# Fitting a helical minibinder to a bacterial methyltransferase

The target is a class I SAM-dependent methyltransferase from *Bradyrhizobium*, possibly a single domain of the protein.

Target sequence: MKPELEAVYQSIFDRDLAGLGIPNTFYPLGGAANYSFLYLILRAAQEHEIRSIVELGAGQTTLLLDALRRKHVIKTDAIVTMENDRFWASHIGGKVTHEIKCVPLRATRTADLQYSGYDLTNVDLPSKIDLLLIDGPVGWGSPDLTFARLGALPILDHLNTDEGFLIVVDDAEREGEKALVANISSTLQGRGVSFHQGQVTALKRQVVFASGNMSAAAFY

The starting minibinder has 91 residues: MKKYLEPDELKKRIAELAEEYRKADFSGEFDNPEKAAEIIAQRAKLSLKFFKVVNQFDELNSYLLKNGDHEKARELAEAFKELQRAIAFNQ

Backbone model:
Amino acid sequence: MKPELEAVYQSIFDRDLAGLGIPNTFYPLGGAANYSFLYLILRAAQEHEIRSIVELGAGQTTLLLDALRRKHVIKTDAIVTMENDRFWASHIGGKVTHEIKCVPLRATRTADLQYSGYDLTNVDLPSKIDLLLIDGPVGWGSPDLTFARLGALPILDHLNTDEGFLIVVDDAEREGEKALVANISSTLQGRGVSFHQGQVTALKRQVVFASGNMSAAAFY
Amino acid sequence: MKKYLEPDELKKRIAELAEEYRKADFSGEFDNPEKAAEIIAQRAKLSLKFFKVVNQFDELNSYLLKNGDHEKARELAEAFKELQRAIAFNQ
């Protein structure tokens, strides 16, 4: 990790928020999304027209998306935010203008792994996803959560591969998220999808997969 | 050879930090420059304590789960959730 870079991303984020007239009331510390993650989202929203968003895990990124919508930086209402913790969903839901969908976890068993990921059976996903934020479920506290974010893999079927997409994987230094990154890469390659893989490292690491009109985000 | 804090010791440190966040008063941060400076300094101090705790938490959680000590991992995780709540409610 490169914790000294966190202040750089904070400085850029603070400057950009001030330019948009958004008060910086974010708490990107404390296990939440850090400043490098918020920076990636803010820059992507300023540089691209994002028409659909799927967000796994509610938190500081959800608050940022809402602030950007209120300022018309993000102009779409096609935002699906999923959260499995009812307390957290209610807390964040009281602070934003879009619905936080409380989505339970479902146990999944493969030959090699057992984990609990979001149960997508009753979730209406956009047909073309421009921005996929993978920041939930938590990856700690019990053995079925270490690989929980592998439950995001079915969502890859809904990516906007025609025009471009951005995937951001938070906590990419953790064992389960490393496995997710490898599976995203192999899935996209196996489907013949052109993409760039990049990373940003500060207090935490984010890995990005960027394609088409959003490809510049792999190099931020 | 990695050295891990005892689970009860890290749990205690997490609980102490959660209480420091609960006692902190960040209201009025934007009322005047003197209040803002005081609150910014307090946030920075708490953030430094948090950075020390989160790295130890991530490593100890992984160690406990790999060793099958699921009850201690759960107890540590509950303490960490309470810290996150204390931070979130003190925005």

The site spans several target loops, carrying Y27 to G31, W140 to S142, R174 and L203, and helical surfaces bearing F87, W88, H91 and P143. The binder approaches mainly with its second and third helices. All structures and binding effects described here are computed, and none has been measured. Each mutant is compared with its parent, the best design up to that point.

## Mutant 1: H70I

Replacing H70 in helix 3 with isoleucine makes predicted binding weaker. The parent's histidine rests against target P143, whereas the mutant cannot be placed reliably on the target. A flat ring may suit the proline better than a branched side chain does. The starting design remains the parent.

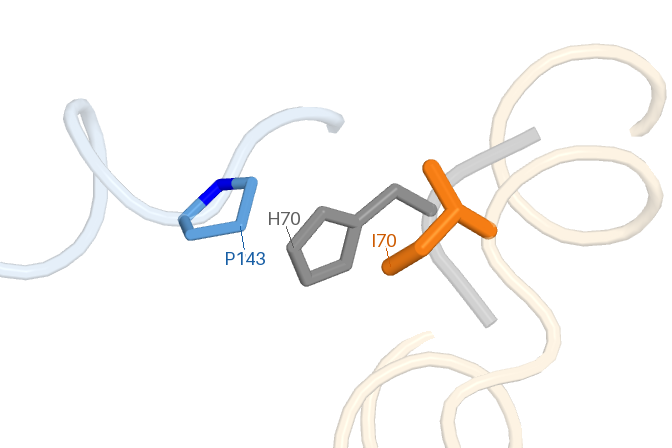
H70I beside target P143, with the old side chain in gray, the new one in orange and the target in blue. Throughout, dashed lines are the polar contacts of just the one model drawn; the text goes by what most predictions agree on, which may be fewer bonds.

## Mutant 2: K81R, F89D

With K81R and F89D in helix 3, the mutant is expected to be a weaker binder. Binder position 81 exchanges contact with target W140 for a salt bridge to target D85 and packing against W88. Binder F89 lies against target F87 and H91, while aspartate offers only a hydrogen bond to H91. The new polar links may not repay the lost aromatic packing, although neither replacement is tested alone.

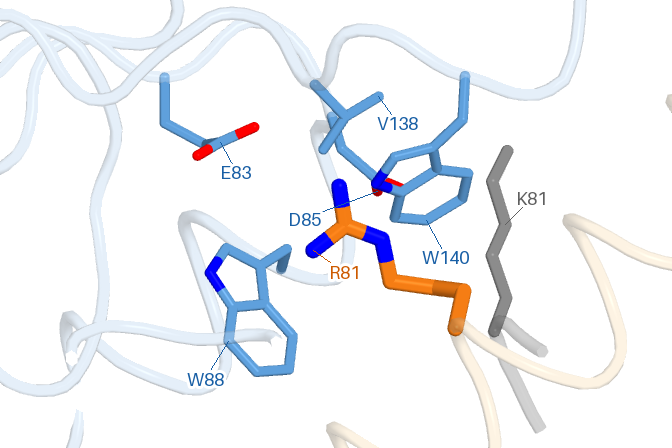
K81R among target D85, W88 and W140.

## Mutant 3: R43Y, L65F, A77R, Q91M

Combining R43Y, L65F, A77R and Q91M weakens predicted binding. The binder shifts, its Y43 reaching target E6, P28, Y35 and L203, and its M91 reaching target A32, Q60, W88 and K95. Meanwhile, binder positions 61, 77 and 81 stop packing against target W140, and positions 65 and 70 leave target P143. The gains seem insufficient to offset a loosened hold on this stretch.

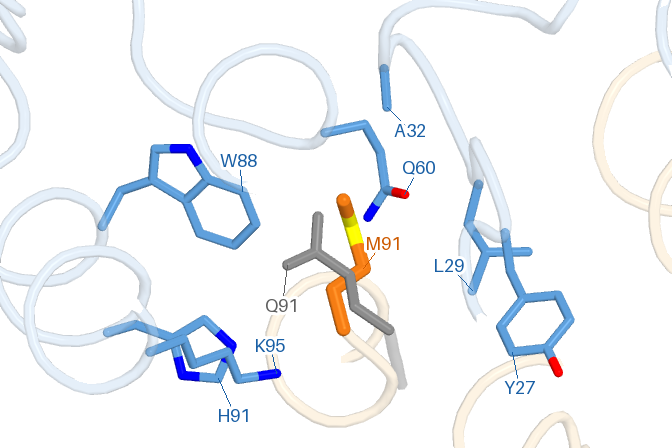
Q91M near target Q60, W88 and K95, with the old binder superimposed on the new pose.

## Mutant 4: K81W

The single replacement K81W makes predicted binding much weaker. The parent's lysine lies along target W140, and the mutant has no dependable bound arrangement. A rigid indole may be too bulky for a space that accepts a slender, flexible chain.

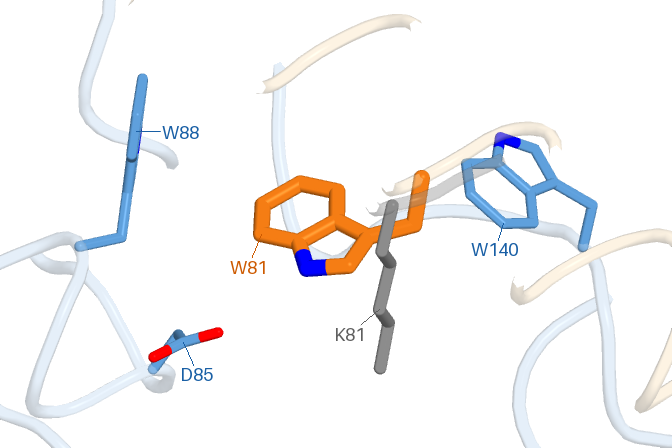
K81W with target D85, W88 and W140.

## Mutant 5: L65R

Carrying L65R in helix 2, this mutant is expected to be a far weaker binder. Leucine covers target S142 and P143 in the parent; with arginine, the binder's placement becomes uncertain. A long, charged side chain is plausibly a poor partner for the nonpolar proline ring.

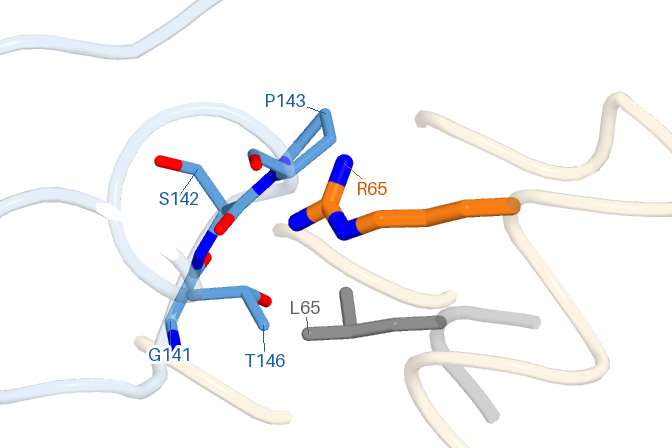
L65R beside target S142, P143 and T146.

## Mutant 6: D58H, A77V, Q84E, I87S

When D58H, A77V, Q84E and I87S are made together, predicted binding is much weaker. In the parent, D58 forms a salt bridge with target R174, A77 touches target W140, Q84 grazes target G30, G31 and W140, and I87 meets target Y27. No trustworthy complex emerges for the mutant. Losing both a charge pair and a hydrophobic contact could be costly, but the effects cannot be separated.

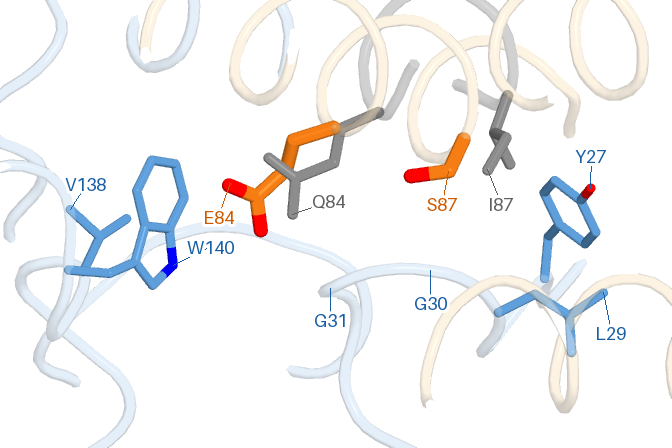
Q84E and I87S near target Y27, G30, G31 and W140.

## Mutant 7: F57W, A77I, F89M, Q91K

The set F57W, A77I, F89M and Q91K is expected to give a much weaker binder. The parent's F57 and A77 both touch target W140, its F89 meets target F87 and H91, and its Q91 meets target Y27. Enlarging two neighbors of the same tryptophan may crowd it, though the mutant's position is too uncertain to confirm this.

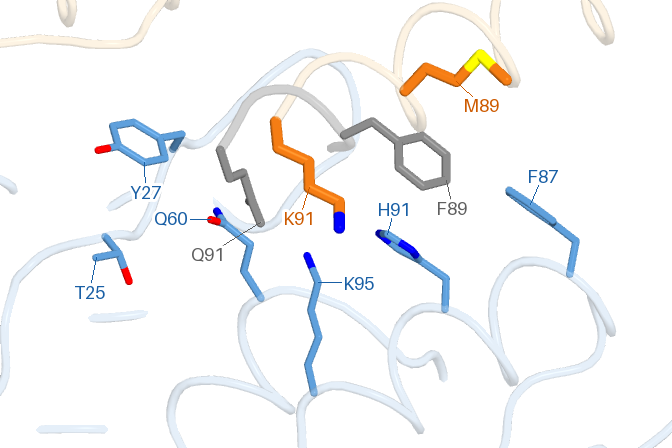
Q91K and F89M with target Y27, Q60, F87 and H91.

## Mutant 8: N61D

With N61D in helix 2, predicted binding is stronger. Like asparagine, aspartate sits against target W140 and hydrogen-bonds to the G141 backbone. Elsewhere, binder Q84 gains packing against target G30. Aspartate keeps nearly the same shape, and its charge may strengthen the backbone hydrogen bond or complement nearby target R174. This mutant becomes the parent.

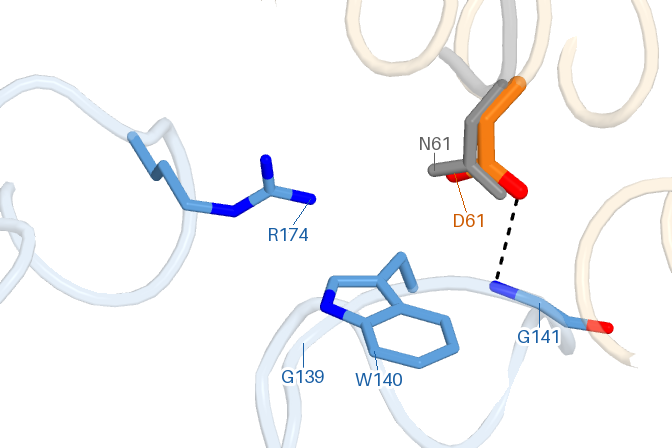
N61D beside target W140, G141 and R174.

## Mutant 9: H70N, R85Y

H70N and R85Y together leave predicted binding about the same. Binder N70 keeps the contact with target P143, suggesting that a ring is not essential there. Binder Y85 still touches target F87 and adds contact with W88 and a hydrogen bond to target D85, which also gains a salt bridge from binder K81. These extra contacts bring no clear advantage, and the parent is retained.

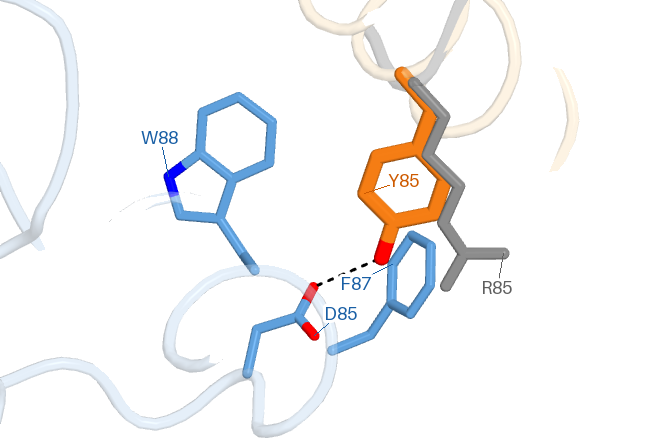
R85Y with target D85, F87 and W88.

## Mutant 10: F26E, F50Y, R74K, Q84E

After the replacements F26E, F50Y, R74K and Q84E, predicted binding is weaker. Binder positions 26 and 74 have little or no target contact before or after, and Y50 meets target L29 and G30 as phenylalanine does. At binder position 84, the hydrogen bond moves from the backbone of target G30 to that of G31, and packing against W140 disappears. Partly burying a negative charge here may be unfavorable, but Q84E is not tested alone.

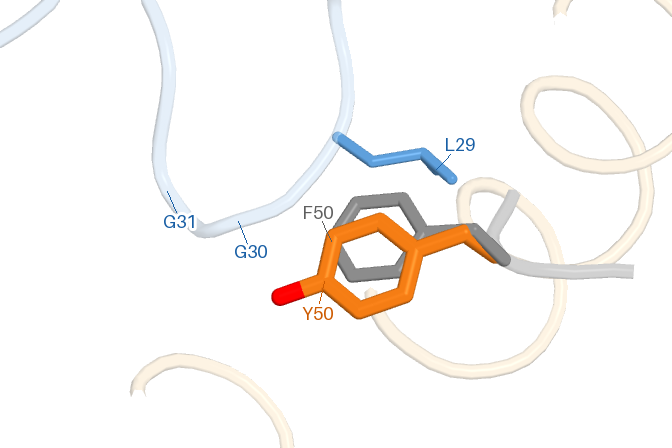
F50Y beside target L29, G30 and G31.

## Mutant 11: S47A, F50Y, A77G, Q84N

The mutant bearing S47A, F50Y, A77G and Q84N is expected to be a stronger binder. Its Y50 extends along target L29 and G30 to G31, where it hydrogen-bonds to the backbone. Binder A47 now brushes target Y27 and L29, and binder Y21 and I87 gain contact with Y27. The smaller G77 and N84 only graze target W140, and binder K81 no longer packs against it.

Trimming helix 3 may let the binder settle against the target's Y27 loop. F50Y also occurs in the weaker mutant 10, so it does not guarantee a gain. All four replacements pass into the new parent.

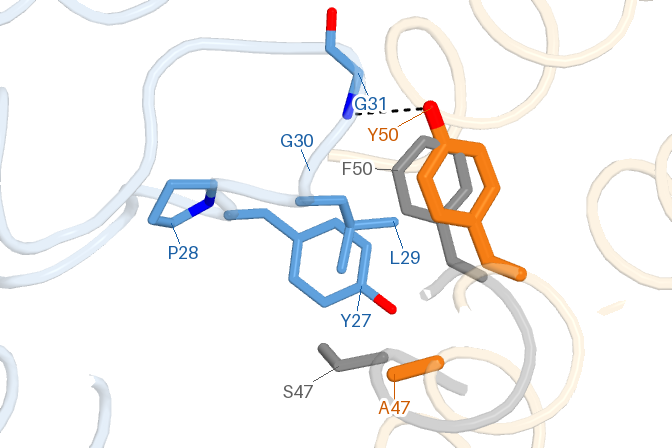
F50Y and S47A along target Y27 to G31.

## Mutant 12: R43A, A88G, F89S, Q91N

R43A, A88G, F89S and Q91N together make predicted binding far weaker. Binder position 43 loses its packing against target Y27, and position 88 loses target W88. Binder N91 keeps a hydrogen bond to target Q60 but gives up T25 and Y27. Binder Y21 also leaves target Y27, as binder F26 and G28 move in. Shortening all four residues probably removes more packing than these contacts, and new backbone bonds to target K95, can replace.

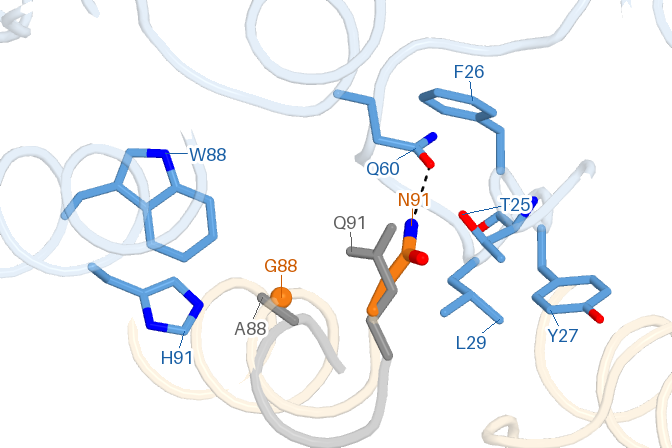
Q91N and A88G near target T25, Y27, Q60 and W88.

## Mutant 13: D58E, N90T

For the pair D58E and N90T, predicted binding is stronger. Binder E58 preserves the salt bridge with target R174, position 90 has no persistent target contact in either form, and binder Q91 stops packing against target Y27. The contacts do not explain the gain, though the longer glutamate might reach the arginine more comfortably. Both replacements are carried forward in the new parent.

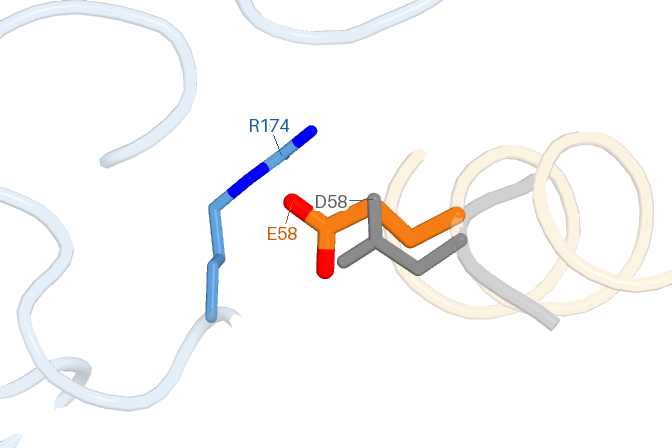
D58E with target R174.

## Mutant 14: Y50Q, N84T, A88H, F89Y

With Y50Q, N84T, A88H and F89Y, the design is expected to be a much weaker binder. Binder Q50 hydrogen-bonds to the target L29 backbone but no longer covers G31, and T84 remains marginal. Binder H88 keeps target W88 and trades H91 for Q60 and K95, while Y89 touches target F87 and H91. Binder Y21 loses its hold on target Y27. Removing the ring at 50 or adding bulk at 88 may disturb the fit.

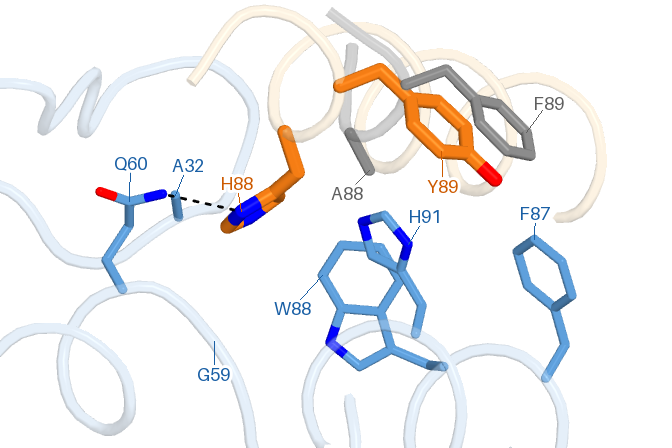
A88H and F89Y among target Q60, F87, W88 and H91.

## Mutant 15: A73L

A73L in helix 3 leaves predicted binding far weaker. Alanine scarcely reaches target G141, whereas leucine presses against G141 and S142. Binder L65 loses target S142, and binder Y50 moves from target G31 to G30. The larger side chain may act as a wedge, making its own contacts at the expense of the wider fit.

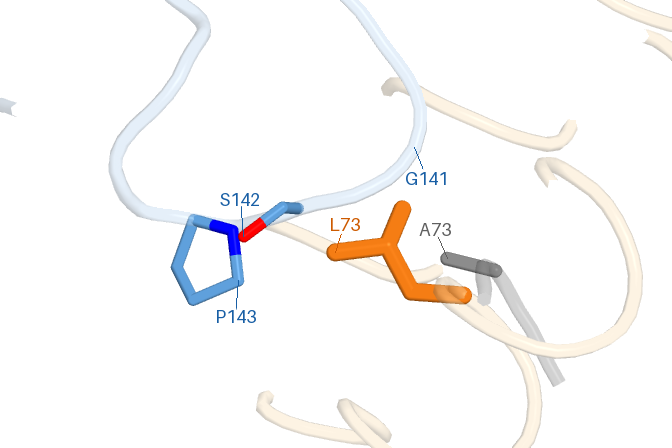
A73L beside target G141, S142 and P143.

## Mutant 16: L65A, F89M

When L65A accompanies F89M, predicted binding is much weaker. Binder A65 loses leucine's contacts with target S142 and P143, and M89 touches target H91 in place of F87. Binder Y50 again slips from target G31 to G30. Lost hydrophobic packing at either replaced position could account for the result, and the parent is kept.

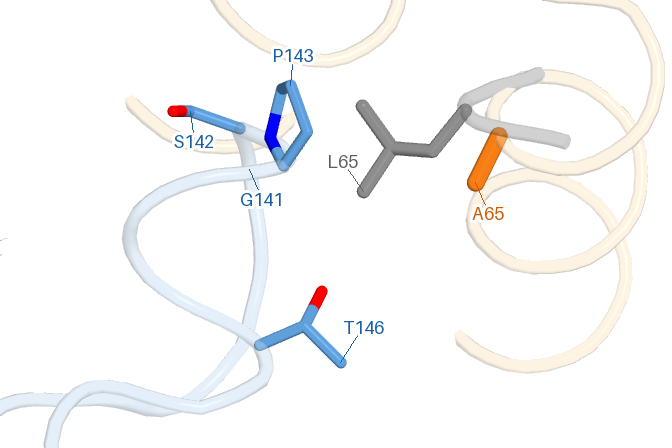
L65A near target S142, P143 and T146.

## The resulting design and what the target favors

The best design is mutant 13, which carries S47A, F50Y, D58E, N61D, A77G, Q84N and N90T. Its interface is modelled with confidence, and its predicted binding is far stronger than that of the starting design.

Final sequence: MKKYLEPDELKKRIAELAEEYRKADFSGEFDNPEKAAEIIAQRAKLALKYFKVVNQFEELDSYLLKNGDHEKARELGEAFKELNRAIAFTQ

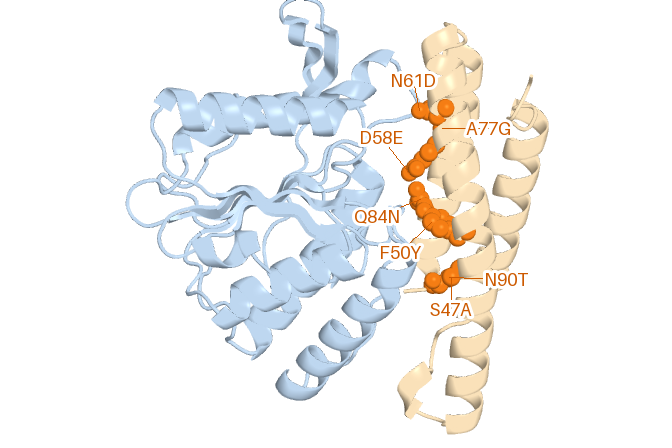
The whole final complex, with the target in pale blue, the binder in pale orange and side chains that differ from the start as orange spheres.

Around target W140, the predictions favor aromatic packing from binder F57 and F80, supported by acidic side chains: binder D61 at the target G141 backbone and binder E58 opposite target R174. Target P143 is served by binder L65 and H70. Every mutant that replaces this leucine fares worse, while position 70 tolerates asparagine alongside R85Y.

Along target Y27 to G31, the favored design presents the aromatic rings of Y21, Y50 and F51, together with R43 and I87. At target F87, W88 and H91, it uses a small A88 and an aromatic F89, flanked by polar links from binder R85 to target D85 and from binder Q91 to target Q60 and K95.

The predictions argue against added bulk at binder positions 73 and 81, arginine at 65 and isoleucine at 70. Combined replacements suggest, less firmly, keeping position 77 small, avoiding glutamate at 84 and retaining phenylalanine at 89. Across the site, they favor preserving the existing fit over adding contacts that displace it.